Interviewer: What is the target?

Designer: A BFN domain-containing protein from unclassified Candidatus Peregrinibacteria, possibly just one domain of it.

Interviewer: And the site, given these sequences?

Target: MAKKFIKISILALAEEQKVRDPAIILIDKKANRILPISIGETEAKAIAEVMQKIKFDRPTPHRLMDNIIKKFGGKIEKVIINKIETNTFYSIIFVKVRGSEKPIQIDARPSDAITLALQAKATVFVDSKIMDALAQDNPFQIGAKIKFTKKEINYMAALLKIAREKEEGTDI

Starting binder, a 73-residue minibinder: MIRIIFPAESPEDRELLEIAAEYARALEEEIPGVRSFRLIAPDGEYFNVELPEGYEEVAEELERAVREAFRSR

Structure prediction before any mutation:
Amino acid sequence: MAKKFIKISILALAEEQKVRDPAIILIDKKANRILPISIGETEAKAIAEVMQKIKFDRPTPHRLMDNIIKKFGGKIEKVIINKIETNTFYSIIFVKVRGSEKPIQIDARPSDAITLALQAKATVFVDSKIMDALAQDNPFQIGAKIKFTKKEINYMAALLKIAREKEEGTDI
Amino acid sequence: MIRIIFPAESPEDRELLEIAAEYARALEEEIPGVRSFRLIAPDGEYFNVELPEGYEEVAEELERAVREAFRSR
């Protein structure tokens, strides 16, 4: 049967406070359904740095990987998350190389493939069978019950700090 | 499921998220089924608190405490 791939975006990098189990949250925006993929803390940090556009004096490993690809005349075309085995997700990076009609396919951890795709602004896809089996309704609806200006947020942080200090050091 | 979302659009707003995390930690210790998440999205950072059905008053009190911090300014 024909393979079908769902275009996804990154909704967020999420870490549950109690469990400390980071995940990259992928979203099919058309269906408003998410696919969480568990990743390690080091991998999560790398993704966060790219999402936040943090600059470094020396190339990061993912910047170096992209530099190497470019030096060999390649460009990341797309990434496909194509397989899951024993709760482990697999992905393929597709690299278009000058003078070649077929893209080179590179096996990669989803965390590394997504990091490289973010840097290169390449599209990420997920096999529809994975989305059908594992995607969830998006519980992360953006529509905060409370929205504060920057000034209000800073002021609130100061007040709560004072309240904590009073509770710890109150002598009456 | 009741969801409370605290947005932070800039690095300075991250102090709000730390405060929300401290309150959520306390709720997680006392109320089974409370979960909280730090989210880093392309458009900013967020802190999500999920509370079970039936805890609407607690959710309102959390939101009210956050709002009261701004009224004196």

Designer: The binder's second strand pairs with the target's Leu13, Glu15 and Gln17, beside Met51 and Gln52. Other contacts follow the target's loop from Pro139 into the helix bearing Ile153. Every structure and outcome here is a computed prediction, with no laboratory measurement behind it.

Interviewer: The first edit is V66M, where the binder's second helix touches target Ile146 and Phe148. Is the target predicted to be bound less tightly?

Designer: No, about equally tightly. The binder shifts, and methionine meets target Phe148 and Met156, apparently trading one hydrophobic contact for another. The starting design remains the template, our best so far.

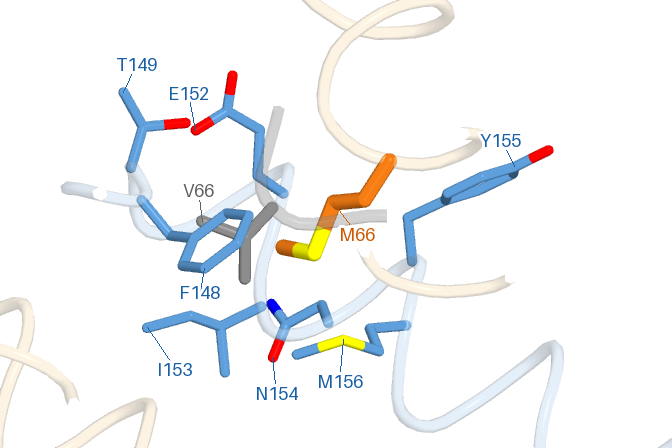
V66M near target Phe148 and Met156, with the old side chain gray, the new one orange and target residues blue. Only one of the repeated predictions is pictured each time, with dashes for its possible hydrogen bonds; the discussion ignores those that don't recur across predictions.

Interviewer: Next door, binder Arg67 rests on target Phe148. Is the binder improved by R67Y?

Designer: It appears so, and the edit enters the template. The binder repositions, but tyrosine finds no steady partner, so its contacts don't explain the predicted gain.

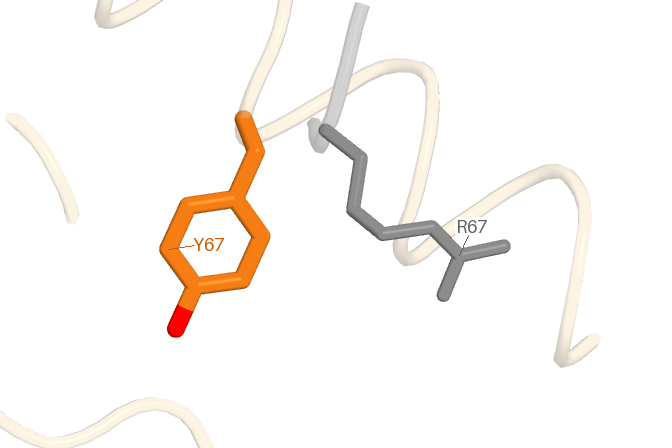
R67Y, with no target residue near enough to draw.

Interviewer: E50F changes the binder's third strand and F70W its second helix, where neither old residue now holds a steady contact. Do they give better predicted affinity?

Designer: Yes, and both are kept. In a shifted pose, Phe50 lies against target Pro139 and Phe140, Trp70 meets Ile146 and Lys150, and binder Tyr46 gains Gly143. The rings probably bury more nonpolar surface, though neither can be credited alone.

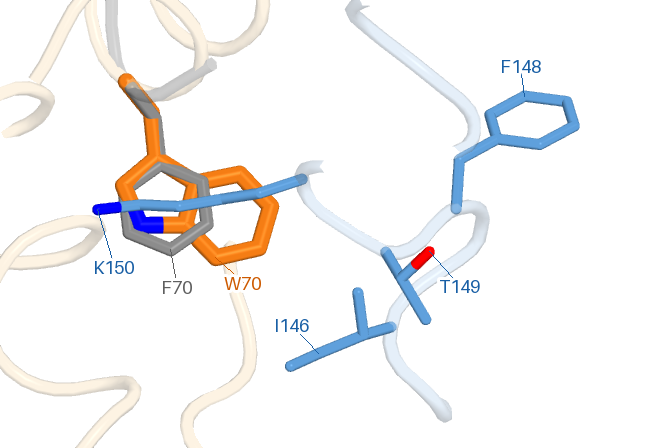
F70W beside target Ile146, Phe148, Thr149 and Lys150.

Interviewer: Glu28, in the binder's first helix, touches target Lys18. Would E28L strengthen the modelled grip?

Designer: No, it weakens it greatly, leaving no reliable placement. Leucine may suit these charged surroundings poorly. The template stands.

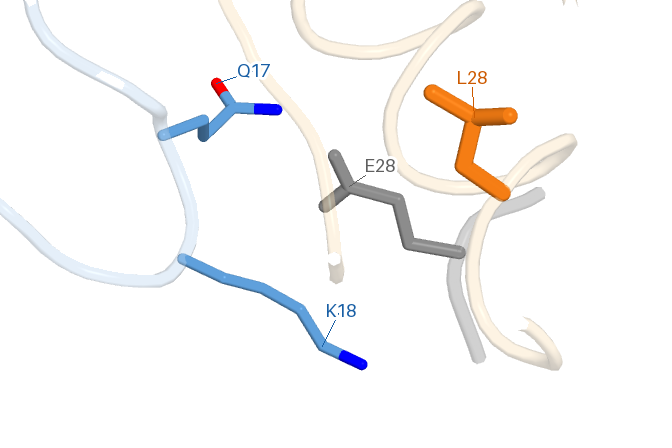
E28L near target Gln17 and Lys18.

Interviewer: E28W changes that position again, with A41S where the binder's second strand touches target Ile142. Does predicted complementarity improve?

Designer: No, binding looks far worse, and the pose is uncertain. Another hydrophobe near the lysine could be responsible, as could a hydroxyl beside the isoleucine. Neither is kept.

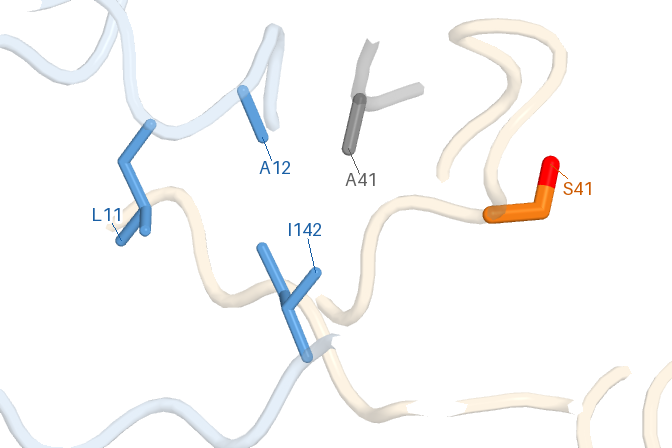
A41S near target Leu11, Ala12 and Ile142.

Interviewer: Does A41M alone, at that Ile142 contact, bring stronger predicted binding?

Designer: No, binding weakens sharply, with no dependable pose. The space may fit little more than alanine's methyl group, so alanine stays.

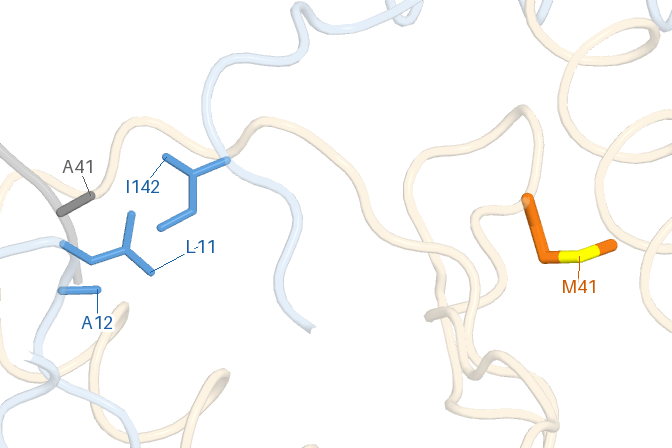
A41M near target Leu11, Ala12 and Ile142.

Interviewer: Now A21L and F37H. Ala21, in the binder's first helix, hydrogen-bonds through its backbone to target Gln17, while Phe37, on the second strand, touches Glu16 and Phe140. Is looser binding expected?

Designer: Yes, much looser, so both are dropped. The new residues keep the same neighbors, and the shifted binder gains contacts with target Phe148 and Met156. However, binder Arg25 and Ser36 lose hydrogen bonds to Gln17, and Glu45 loses one to Gln52, which may outweigh those gains.

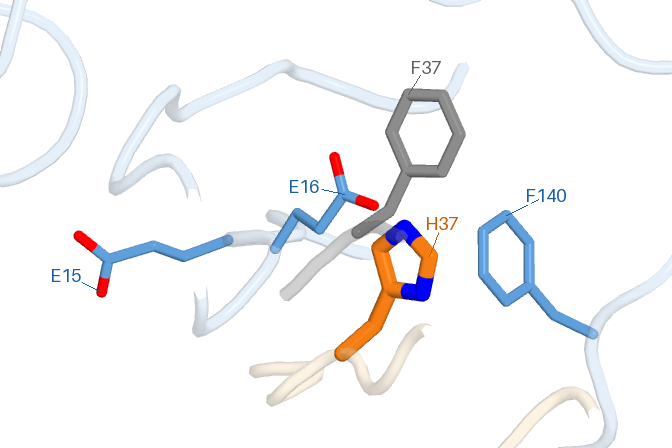
F37H beside target Glu15, Glu16 and Phe140.

Interviewer: Asp13, in the binder's first helix, touches target Ile146. Is the binder improved by D13H?

Designer: It appears not; the prediction hardly changes. Histidine has no lasting contact, suggesting the old one contributes little. The template keeps aspartate.

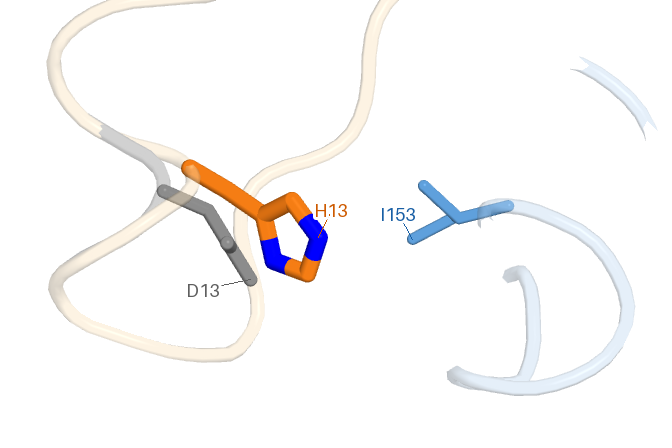
D13H with target Ile153.

Interviewer: R25S replaces a first-helix arginine hydrogen-bonded to target Gln17, and W70E replaces the ring against Ile146 and Lys150. Do they give better computed affinity?

Designer: No, far poorer, and no convincing pose emerges. Losing arginine's reach or tryptophan's broad surface could each account for it. Both are discarded.

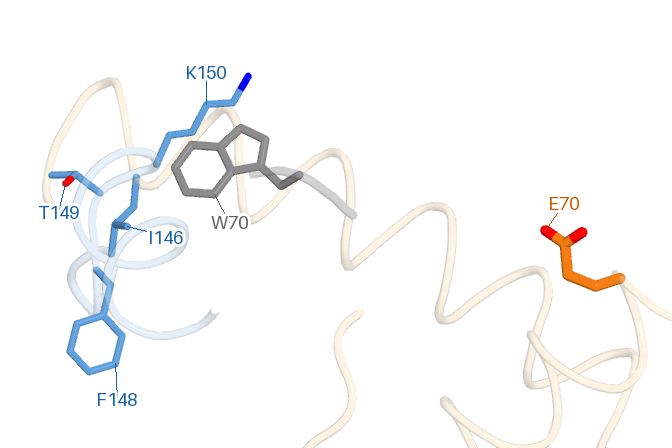
W70E near target Ile146, Phe148, Thr149 and Lys150.

Interviewer: Would R25E with A41G, at the binder's contacts with target Gln17 and Ile142, strengthen the predicted grip?

Designer: No, it weakens it greatly, and the template stays. Glu25 only grazes Gln17, and Gly41 brushes target Leu11, Ala12, Met51 and Gln52. As the pose moves, binder Ala21 and Ser36 lose hydrogen bonds to Gln17, and Pro42 leaves Met51. Glycine may loosen the strand, but the charge reversal could matter too.

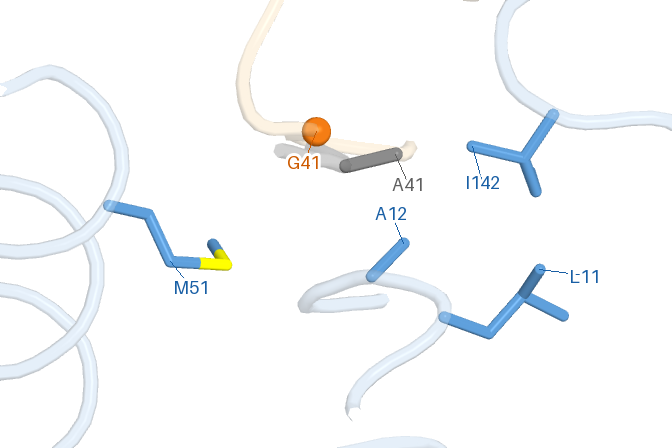
A41G near target Leu11, Ala12, Met51 and Ile142.

Interviewer: Y46E and N48E alter the binder's third strand. Tyr46 covers target Ile142 and Gly143 and hydrogen-bonds to the Gly143 backbone, while Asn48 bonds to the Gln141 backbone. Does modelled complementarity improve?

Designer: No, predicted binding is far worse, without a trustworthy pose, so neither stays. Charged glutamates plausibly fit this partly hydrophobic surface badly, and cannot donate hydrogen bonds to backbone carbonyls.

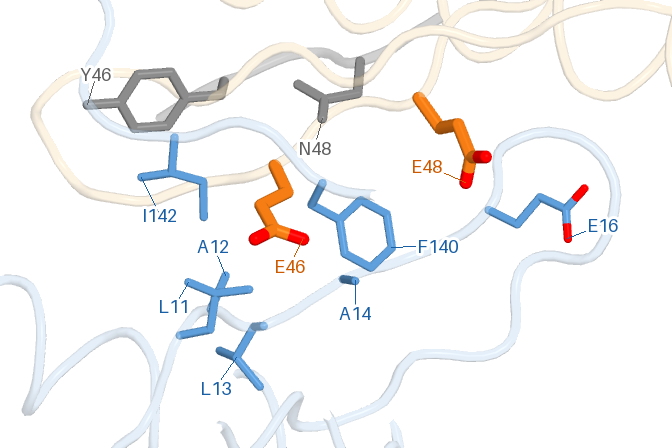
Y46E and N48E near target Ala14, Glu16, Phe140 and Ile142.

Interviewer: Does Y46L alone, replacing that ring on Ile142 and Gly143, bring stronger predicted binding?

Designer: No, it weakens, so tyrosine remains. Leucine keeps Ile142 but loses Gly143, and the shifted binder's Glu45 loses its bond to target Gln52. Hydrophobicity alone seems insufficient; tyrosine adds reach and a hydroxyl.

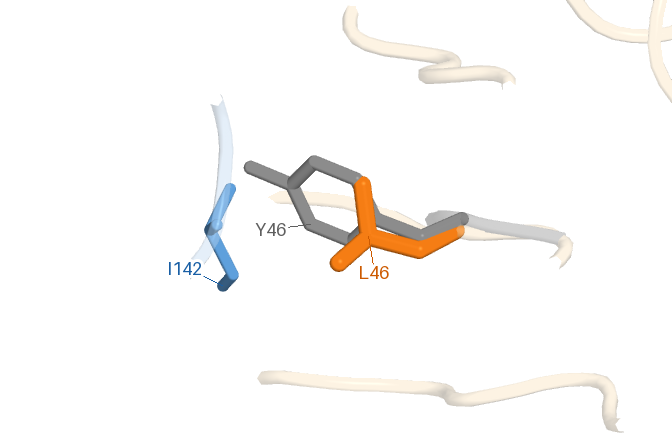
Y46L beside target Ile142.

Interviewer: Next are E15P and N48H. The binder's Glu15, in its first helix, grazes target Lys150, and Asn48 has that bond to Gln141. Is the target predicted to be held less tightly?

Designer: No, more tightly, and both join the template. His48 preserves the hydrogen bond and adds packing against target Phe140, a plausible benefit, though the edits aren't separated. Pro15 has no stable contact. Binder Glu28 also leaves target Lys18, so that contact alone may not explain the earlier losses there.

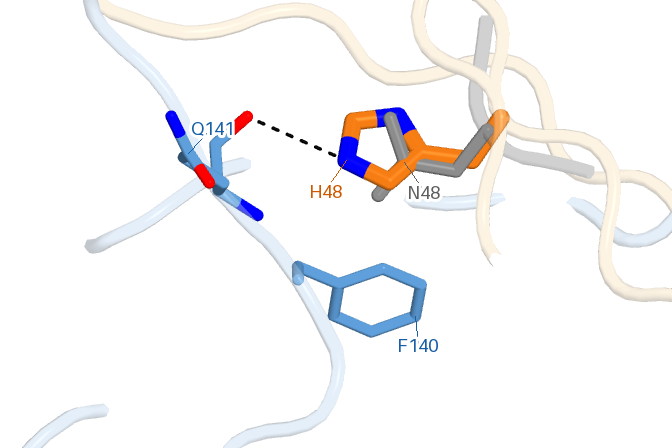
N48H beside target Phe140 and Gln141.

Interviewer: Binder loop residue Glu9 forms a salt bridge with target Lys145, and second-strand Arg38 pairs with the target's Glu15 backbone. Is the binder improved by E9K with R38H?

Designer: It appears not; predicted binding is about level, and the template is unchanged. Lys9 bonds to the backbone of target Gly143 and Ala144, perhaps offsetting the lost bridge. His38 keeps the pairing, which uses only backbone atoms.

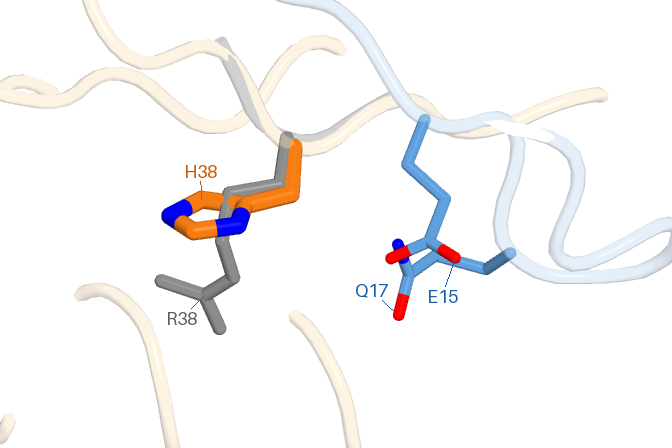
R38H near target Glu15 and Gln17.

Interviewer: Binder Leu39, on the second strand, contacts target Ala12, Ala14 and Phe140. Arg71, on the second helix, lies along Ile153, Asn154 and Ala157. Do L39T and R71W give better predicted affinity?

Designer: No, far poorer, and both are dropped. Thr39 retains only Ala14, Trp71 finds no steady partner, and the displaced binder loses contacts with target Gln141 and Ala144. Lost packing at either position could be the cause.

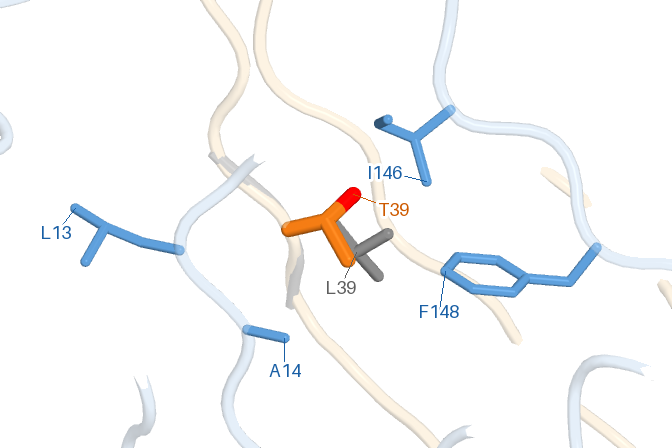
L39T near target Leu13, Ala14, Ile146 and Phe148.

Interviewer: Which design is best overall?

Designer: The one carrying E15P, N48H, E50F, R67Y and F70W, predicted to bind far better than the start, with a confident interface.

Final binder: MIRIIFPAESPEDRPLLEIAAEYARALEEEIPGVRSFRLIAPDGEYFHVFLPEGYEEVAEELERAVYEAWRSR

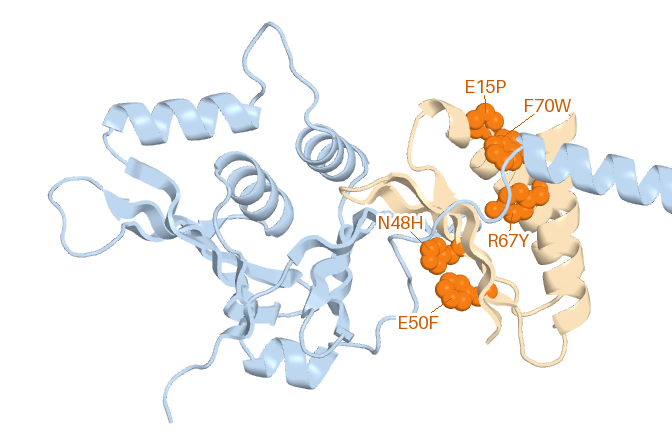
The final complex, with the target pale blue, the binder pale orange and changed side chains as orange spheres.

Interviewer: What does this target want from a binder?

Designer: The predictions favor backbone pairing through binder positions 36, 38 and 40, with Phe37 and Leu39 against target Phe140 and a small Ala41 against Ile142. They favor rings along the target's loop: Tyr46 and His48 packing and hydrogen-bonding to its backbone, and Phe50 covering Pro139 and Phe140. Farther along, binder Tyr67 now bonds to the Lys147 backbone and joins Trp70 and Arg71 around target Ile153.

Binder positions 9, 13, 38 and 66 tolerate the replacements tried. The clearest edits to avoid are leucine at 28, methionine at 41 and leucine at 46. Paired edits also caution against replacing Arg25, shrinking Leu39 or putting glutamate at 46, 48 or 70.